# Side-chain variants of a minibinder against a bacterial JAB1/MPN/MOV34 protein

The binder covers a surface where an exposed strand edge runs beside helices and their adjoining loops. This surface belongs to a bacterial JAB1/MPN/MOV34 metalloenzyme domain-containing protein, and the binder is a 91-residue miniprotein. All structures and binding effects described here are computed, not measured.

Target sequence: MMRVPGQIRDAVLAHAAFCAPEEACGLLAGDDEGNLKMVYCLTNVQHSRVAYTVDPEEHFRALRHAEANGWKLVGAFHSHPHSEAYPSATDRRLAAEPDWIYLIASLVGPDSLRLRGYFLRSGTVVEEPLEIGD

Starting binder: MMTFEERKREIAEEVRKVVPNVEIEFLPMHVDENGNVDVNHVAFVVTFPDEPSDDEFKDSKRKLDEVQAIFNADPDLLVVISLELPESAQR

Computed backbone of the complex, before any changes:
Amino acid sequence: MMRVPGQIRDAVLAHAAFCAPEEACGLLAGDDEGNLKMVYCLTNVQHSRVAYTVDPEEHFRALRHAEANGWKLVGAFHSHPHSEAYPSATDRRLAAEPDWIYLIASLVGPDSLRLRGYFLRSGTVVEEPLEIGD
Amino acid sequence: MMTFEERKREIAEEVRKVVPNVEIEFLPMHVDENGNVDVNHVAFVVTFPDEPSDDEFKDSKRKLDEVQAIFNADPDLLVVISLELPESAQR
């Protein structure tokens, strides 16, 4: 069970809508207990409906910001503007951080399935249930 | 120190100088667990109230890209301005 603060959930979904029909992306910072503290909504330099790459300079600035606040990067998010919130084959192949939470925001389907989280380890998809906080 | 309201007002003022008859909304980019936002990373949605001509849209887009570039000359600032058609014209 991963707790996602409601303010972070809202920012992720709003950024996904803002970037549509291109995939949105960003990074998540957390503390040593795994609590999400910040979302960084960032630029997808691929400008693609089906793929994403976080701008490297923005990635570095997000990392430095997290460290300055005593946090670390603990995950990433991206959006699926036209499909469900489930990792694609490409998502699974390109996931480089086995210990990160990957949030996927979908702009389609029921609201309860719009944001889902996964660990992606060597081609294995493990869904982590999300609890949206107040 | 610049407040988020001061940042919003500053950017909106520059937008209206070049596209005066638009609706402007902001969208936070960097957001903490309590909803506090970073005044240096902001997105603005600029919406025509009525459907413009293709030429008016293109000209407005060009002007807004220039406004965005002026703000983003500051390396600590990221401003993203999106120009949208009114809901009645989107399909």
């Amino acid at each position: 069970m991963m707790r996602v603060p409601g303010q972070i959930r809202d920012a992720v979904l709003a950024h996904a809508a803002f970037c549509a029909p291109e995939e949105a992306c960003g990074l998540l910072a957390g503390d040593d207990e795994g609590n999400l503290k910040m979302v960084y909504c960032l630029t997808n330099v691929q400008h693609s409906r089906v793929a994403y790459t976080v701008d490297p300079e923005e990635h570095f600035r997000a990392l430095r910001h997290a460290e300055a606040n005593g946090w670390k990067l603990v995950g990433a998010f991206h959006s699926h503007p036209h499909s469900e919130a489930y990792p694609s084959a490409t998502d699974r192949r390109l996931a480089a951080e086995p210990d990160w939470i990957y949030l996927i925001a979908s702009l389609v389907g029921p609201d309860s399935l719009r944001l889902r989280g996964y660990f992606l380890r060597s081609g294995t998809v493990v869904e982590e249930p999300l609890e949206i906080g107040d | 120190m610049m407040t988020f309201e001061e940042r919003k007002r500053e950017i909106a003022e520059e937008v209206r100088k070049v596209v005066p008859n638009v609706e402007i909304e902001f969208l936070p980019m960097h957001v903490d667990e309590n909803g506090n936002v970073d005044v240096n990373h902001v997105a603005f949605v600029v919406t025509f109230p009525d459907e413009p001509s293709d030429d008016e849209f293109k000209d407005s887009k060009r002007k807004l890209d220039e406004v965005q570039a002026i703000f983003n000359a500051d390396p600590d600032l990221l401003v993203v301005i999106s120009l949208e058609l009114p809901e009645s014209a989107q399909r």

In the starting model, binder Met29, Val31 and Glu33 form backbone hydrogen bonds with target Cys41, Val39 and Lys37, respectively. Binder Leu27, Ala43, Val45, Val80 and Ser82 surround target Phe18. Each design is made from and compared with the reference, the best sequence so far.

## 1. Phenylalanine 44 to valine

There is reason to expect that mutating phenylalanine 44 to valine strengthens binding. The phenylalanine, on the binder's third strand, has no persistent target contact, and valine only grazes target Phe18, so the contacts do not explain the gain. This design becomes the reference.

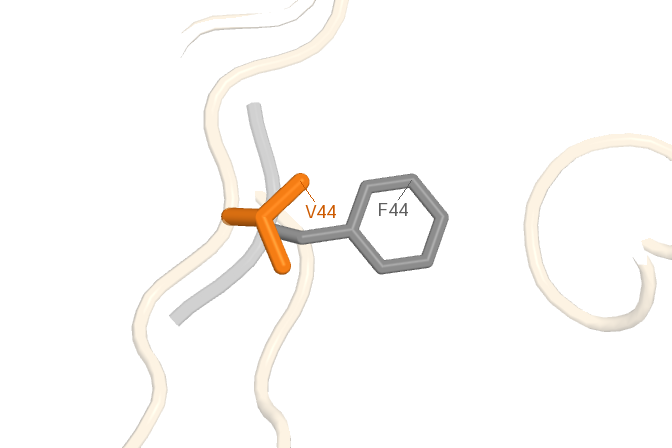
Phenylalanine 44 to valine, with the old side chain gray and the new one orange; target residues, blue in other close-ups, are too distant to appear. Here and below, any dashes link polar atoms that lie close in one sampled model; the text counts only contacts that most of the models share.

## 2. Glutamate 33 to methionine, valine 80 to tyrosine

Glutamate 33 to methionine and valine 80 to tyrosine, placed in the reference, shift predicted binding very unfavorably. Binder Glu33, in a loop, rests against target Pro5 and forms a salt bridge with target Lys37, while Val80 on the fourth strand meets target Phe18. The variant has no reliable bound model. Lost charge, added bulk or both could be responsible.

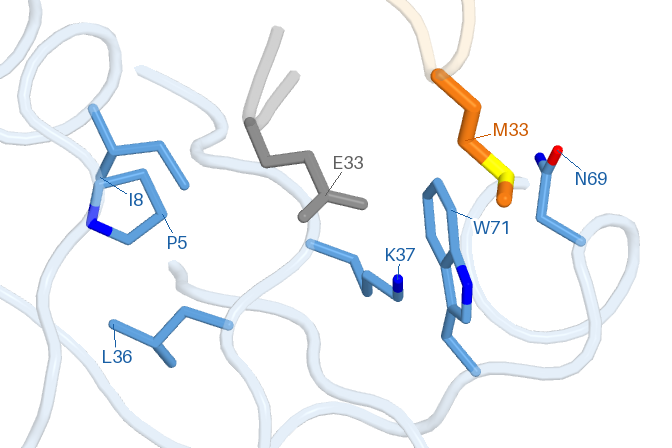
Glutamate 33 to methionine, overlaid on the reference pose near target Pro5, Ile8 and Lys37.

## 3. Histidine 30 and valine 31 to phenylalanine

The sequence with histidine 30 and valine 31 both mutated to phenylalanine is predicted to bind far more loosely. On the binder's second strand, His30 lies against target Tyr40, and Val31 against target Gln7 and Ala11. No dependable pose emerges. The larger rings may disturb strand pairing, although their effects cannot be separated.

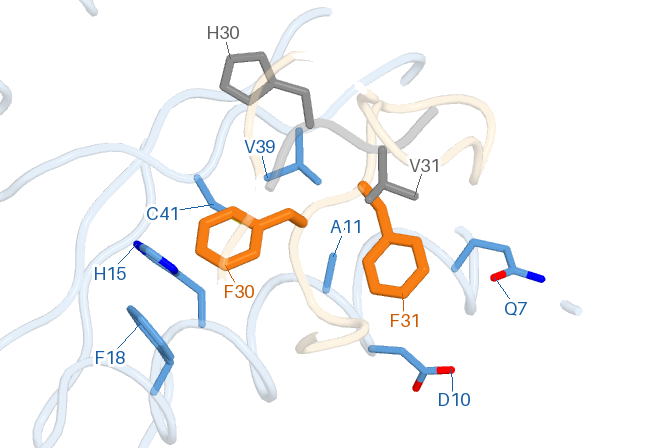
Histidine 30 and valine 31 to phenylalanine, overlaid on the reference pose near target Gln7, Ala11 and Val39.

## 4. Glutamate 33 to valine

The computed result for glutamate 33 to valine is much weaker binding. Valine cannot form the salt bridge to target Lys37, and its branching near the backbone may suit this loop poorly. The binder's placement becomes uncertain, so both explanations are inferences.

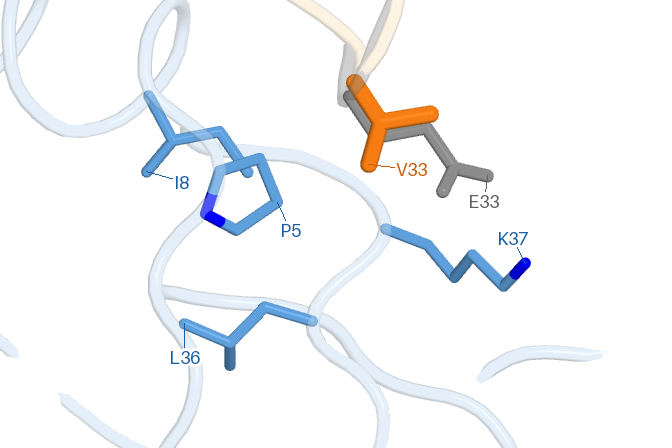
Glutamate 33 to valine beside target Pro5, Ile8, Leu36 and Lys37.

## 5. Glutamate 33 to glutamine, glycine 35 to alanine

Glutamate 33 to glutamine with glycine 35 to alanine is expected to make binding much weaker. The first mutation removes the charge facing target Lys37. The second restricts the loop backbone where glycine brushes target Gln7. Either could matter, and the new contacts cannot be assigned reliably.

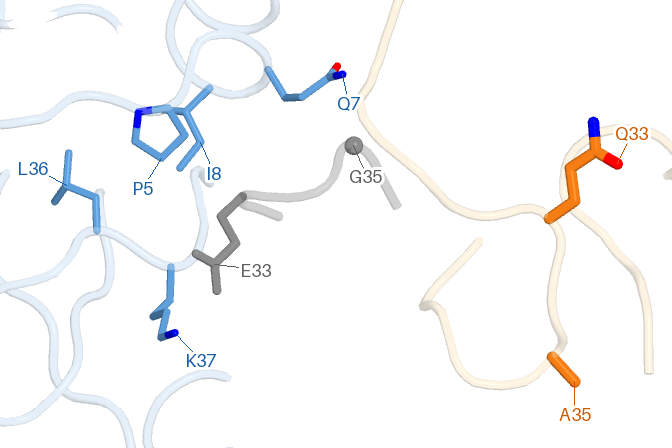
Glutamate 33 to glutamine and glycine 35 to alanine, overlaid on the reference pose near target Pro5, Gln7 and Lys37.

## 6. Valine 80 to threonine

Introducing valine 80 to threonine into the reference shifts predicted binding unfavorably. Threonine keeps valine's shape but replaces a methyl with a hydroxyl, probably a poorer neighbor for the nonpolar ring of target Phe18. The variant's pose is too uncertain to confirm this.

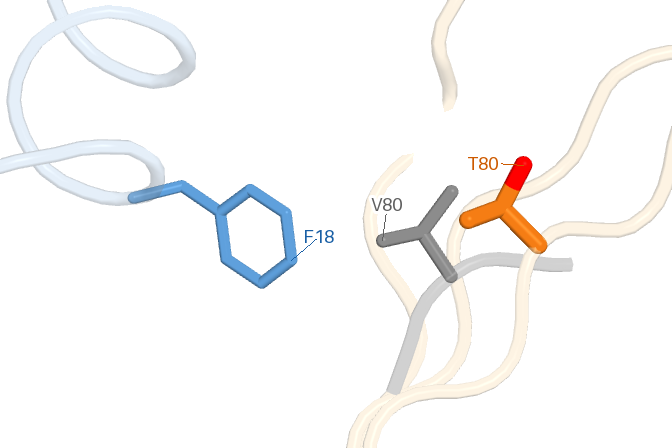
Valine 80 to threonine beside target Phe18.

## 7. Alanine 43 to isoleucine

The sequence carrying alanine 43 to isoleucine is modelled as binding far more loosely. Alanine's methyl, on the third strand, sits against target Phe18, whereas isoleucine yields no trustworthy complex. The small side chain probably leaves room for the ring that isoleucine takes away.

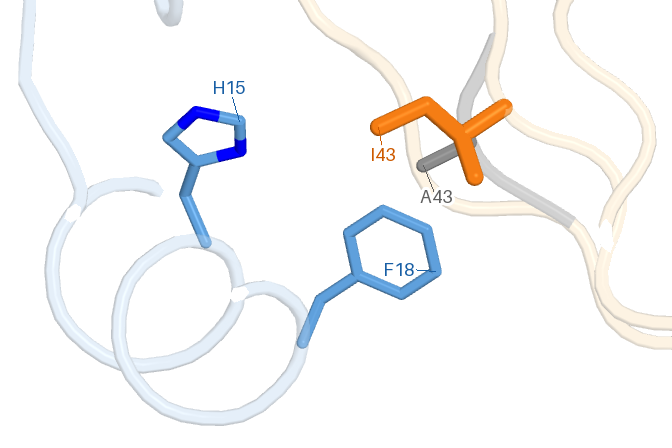
Alanine 43 to isoleucine beside target His15 and Phe18.

## 8. Proline 75 to serine, leucine 78 to phenylalanine

For proline 75 to serine with leucine 78 to phenylalanine, computation gives weaker binding. The backbone of binder Pro75, in a loop, hydrogen-bonds to target Arg61, which serine only skims. On the fourth strand, Leu78 lightly touches target Thr43 and Glu58, and phenylalanine presses more fully against Glu58. That packing may fail to offset the lost bond or proline's rigidity, but neither mutation is tested alone.

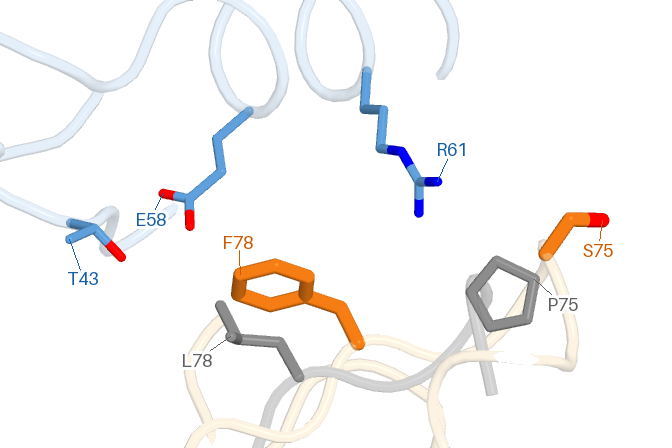
Proline 75 to serine and leucine 78 to phenylalanine with target Thr43, Glu58 and Arg61.

## 9. Glycine 35 to leucine

There is reason to expect much weaker binding from glycine 35 to leucine. Glycine's faint contact with target Gln7 explains little, and the variant cannot be placed with confidence. The loop may need glycine's small size or backbone freedom.

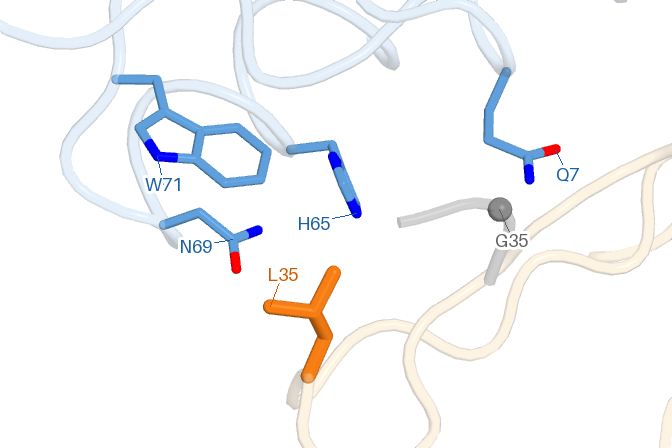
Glycine 35 to leucine, overlaid on the reference pose near target Gln7, His65, Asn69 and Trp71.

## 10. Methionine 29 to isoleucine, histidine 30 to leucine

In the reference, methionine 29 to isoleucine and histidine 30 to leucine cause a large unfavorable shift in predicted binding. Binder Met29 lies against target Cys41 and pairs with its backbone, while His30 meets target Tyr40. No reliable pose remains. Exchanging a flexible chain and a flat ring for branched side chains may spoil this fit, with each mutation's share unknown.

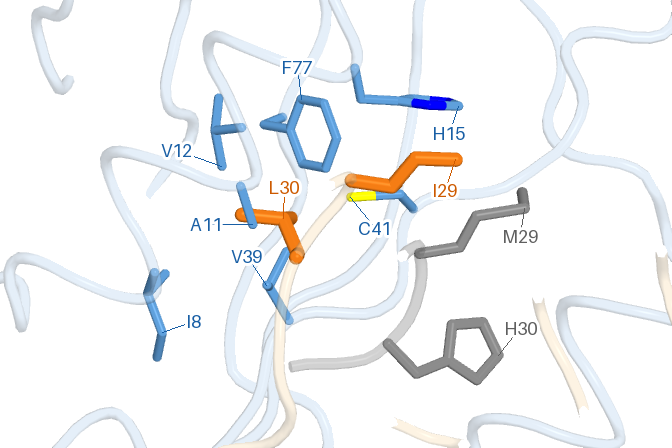
Methionine 29 to isoleucine and histidine 30 to leucine, overlaid on the reference pose near target His15, Val39 and Cys41.

## 11. Valine 31 to tryptophan

With valine 31 to tryptophan, the sequence is predicted to bind far more loosely. Valine fits against Gln7 and Ala11 of the target helix while its backbone bonds to target Val39. Tryptophan gives no dependable arrangement, plausibly because its bulk holds the paired backbones apart.

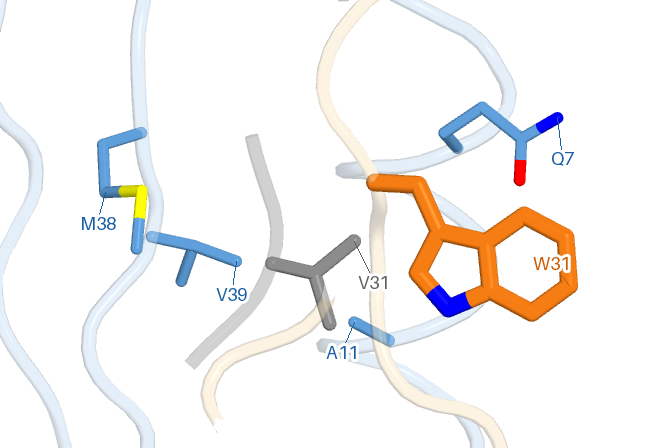
Valine 31 to tryptophan, overlaid on the reference pose near target Gln7, Ala11, Met38 and Val39.

## 12. Valine 31 to tyrosine, asparagine 34 to threonine

Valine 31 to tyrosine with asparagine 34 to threonine gives much weaker computed binding. Binder Asn34, in the loop, only brushes target Gln7, and the variant's contacts are unresolved. Crowding near target Ala11 would fit every aromatic replacement of Val31, although threonine may also contribute.

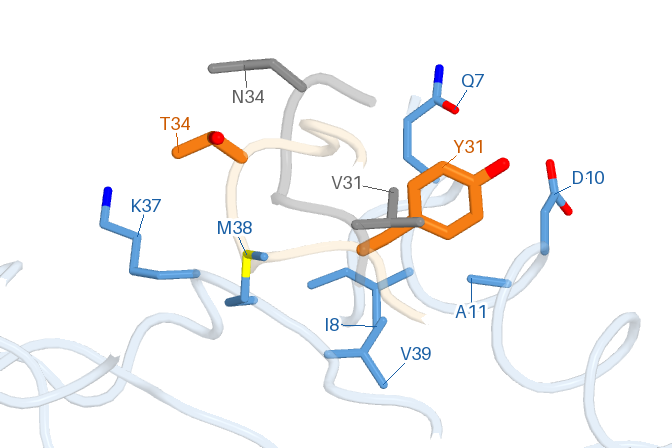
Valine 31 to tyrosine and asparagine 34 to threonine, overlaid on the reference pose near target Gln7, Ala11 and Val39.

## 13. Glutamate 33 to glutamine

Glutamate 33 to glutamine alone is expected to weaken binding greatly. Glutamine has nearly the same shape but no charge, and the pose is again uncertain. This suggests that the current reference depends on the salt bridge to target Lys37. The mutation would also suffice to explain design 5.

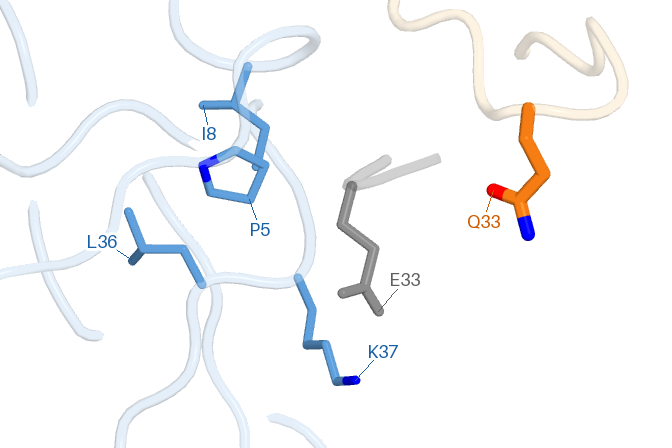
Glutamate 33 to glutamine, overlaid on the reference pose near target Pro5, Ile8 and Lys37.

## 14. Phenylalanine 26 to alanine, glutamate 84 to arginine

Phenylalanine 26 to alanine and glutamate 84 to arginine, placed in the reference, shift predicted binding very favorably. Position 26, on the first strand, has no lasting target contact before or after. Glu84 on the fourth strand also has none, but arginine hydrogen-bonds to the backbone of target Phe18 and Ala20 and lies against Cys19. Arginine suits the carbonyls exposed at a helix end, although its contribution is not isolated.

Elsewhere, binder Met29, Asp32 and Leu78 gain packing with target Glu58, Met38 and Arg61, respectively. Binder Met29 and Val80 lose their packing with target Cys41 and Phe18, and Pro75 loses its bond to target Arg61. Both mutations are carried forward.

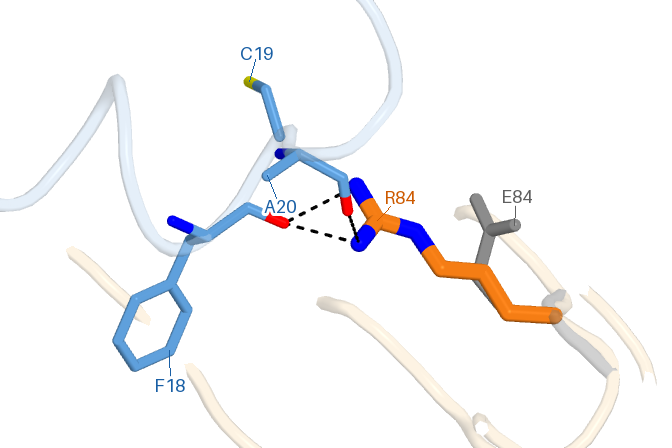
Glutamate 84 to arginine, with the old binder overlaid on the new pose near target Phe18, Cys19 and Ala20.

## 15. Valine 45 to lysine

The sequence containing valine 45 to lysine is predicted to bind far more tightly. In the reference, this third-strand valine only grazes target Phe18. Lysine packs against that residue and hydrogen-bonds to its backbone, so the gain probably reflects a long hydrocarbon stem combined with a donor tip. Binder Arg84 gives up its bond to target Phe18 and its packing with Cys19. This design becomes the reference.

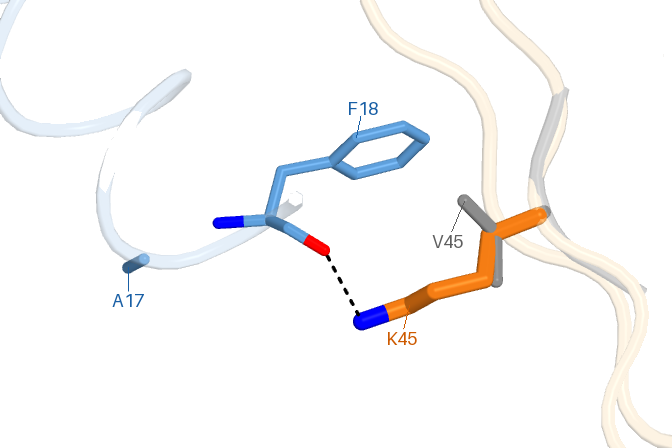
Valine 45 to lysine beside target Ala17 and Phe18.

## 16. Glutamate 33 to glycine

For glutamate 33 to glycine, computed binding is essentially unaltered. The salt bridge and backbone bond to target Lys37 disappear, leaving light contact with target Pro5, Gln7, Ile8 and Lys37, while binder Met29 regains packing with target Cys41. Unlike earlier replacements, glycine may let the loop adjust, or the intervening mutations may make the salt bridge dispensable. The reference keeps glutamate.

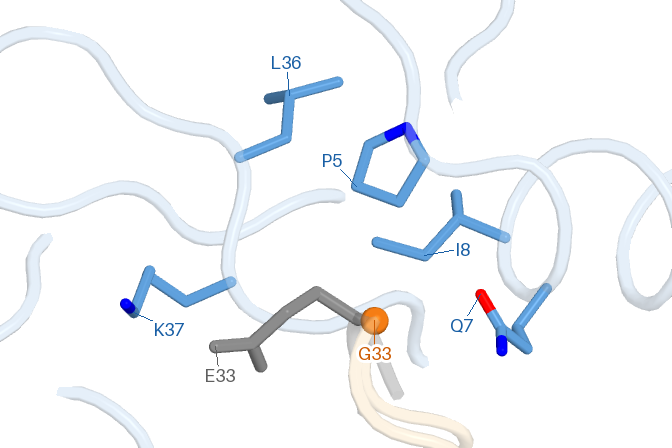
Glutamate 33 to glycine beside target Pro5, Gln7, Ile8 and Lys37.

## Overall design and target preferences

Design 15 ranks best, with much stronger predicted binding than the start and a confidently modelled interface. It combines phenylalanine 26 to alanine, phenylalanine 44 to valine, valine 45 to lysine and glutamate 84 to arginine.

Final binder: MMTFEERKREIAEEVRKVVPNVEIEALPMHVDENGNVDVNHVAVKVTFPDEPSDDEFKDSKRKLDEVQAIFNADPDLLVVISLRLPESAQR

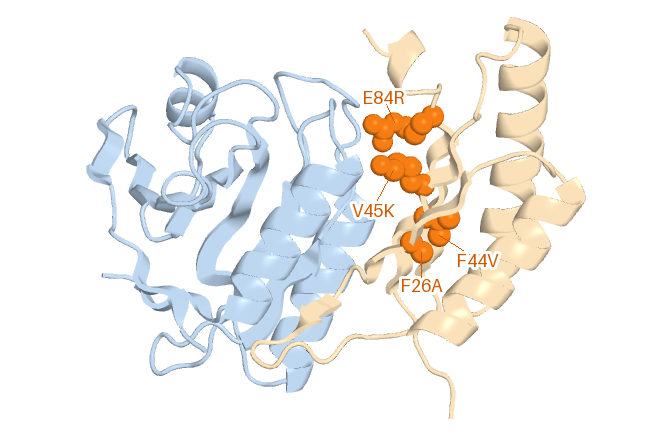
The final complex, with the target pale blue, the binder pale orange and side chains that differ from the start as orange spheres.

The predictions favor a binder that pairs its backbone with the target strand from Lys37 to Cys41, using Met29, His30 and a compact Val31, followed by a loop containing Gly35. At binder position 33 they favor glutamate facing target Lys37, although glycine is tolerated in the final background.

Around target Phe18, they favor a small Ala43 and nonpolar neighbors, with Leu27 retained and valine preferred to threonine at position 80. Long hydrogen-bond donors suit the nearby target backbone: Lys45 reaches Phe18, and Arg84, introduced only alongside Ala26, reaches Cys19 and Ala20 in the final model. The predictions disfavor aromatic residues at binder position 31, bulky ones at 35 or 43 and, in the earlier background, valine or glutamine at 33.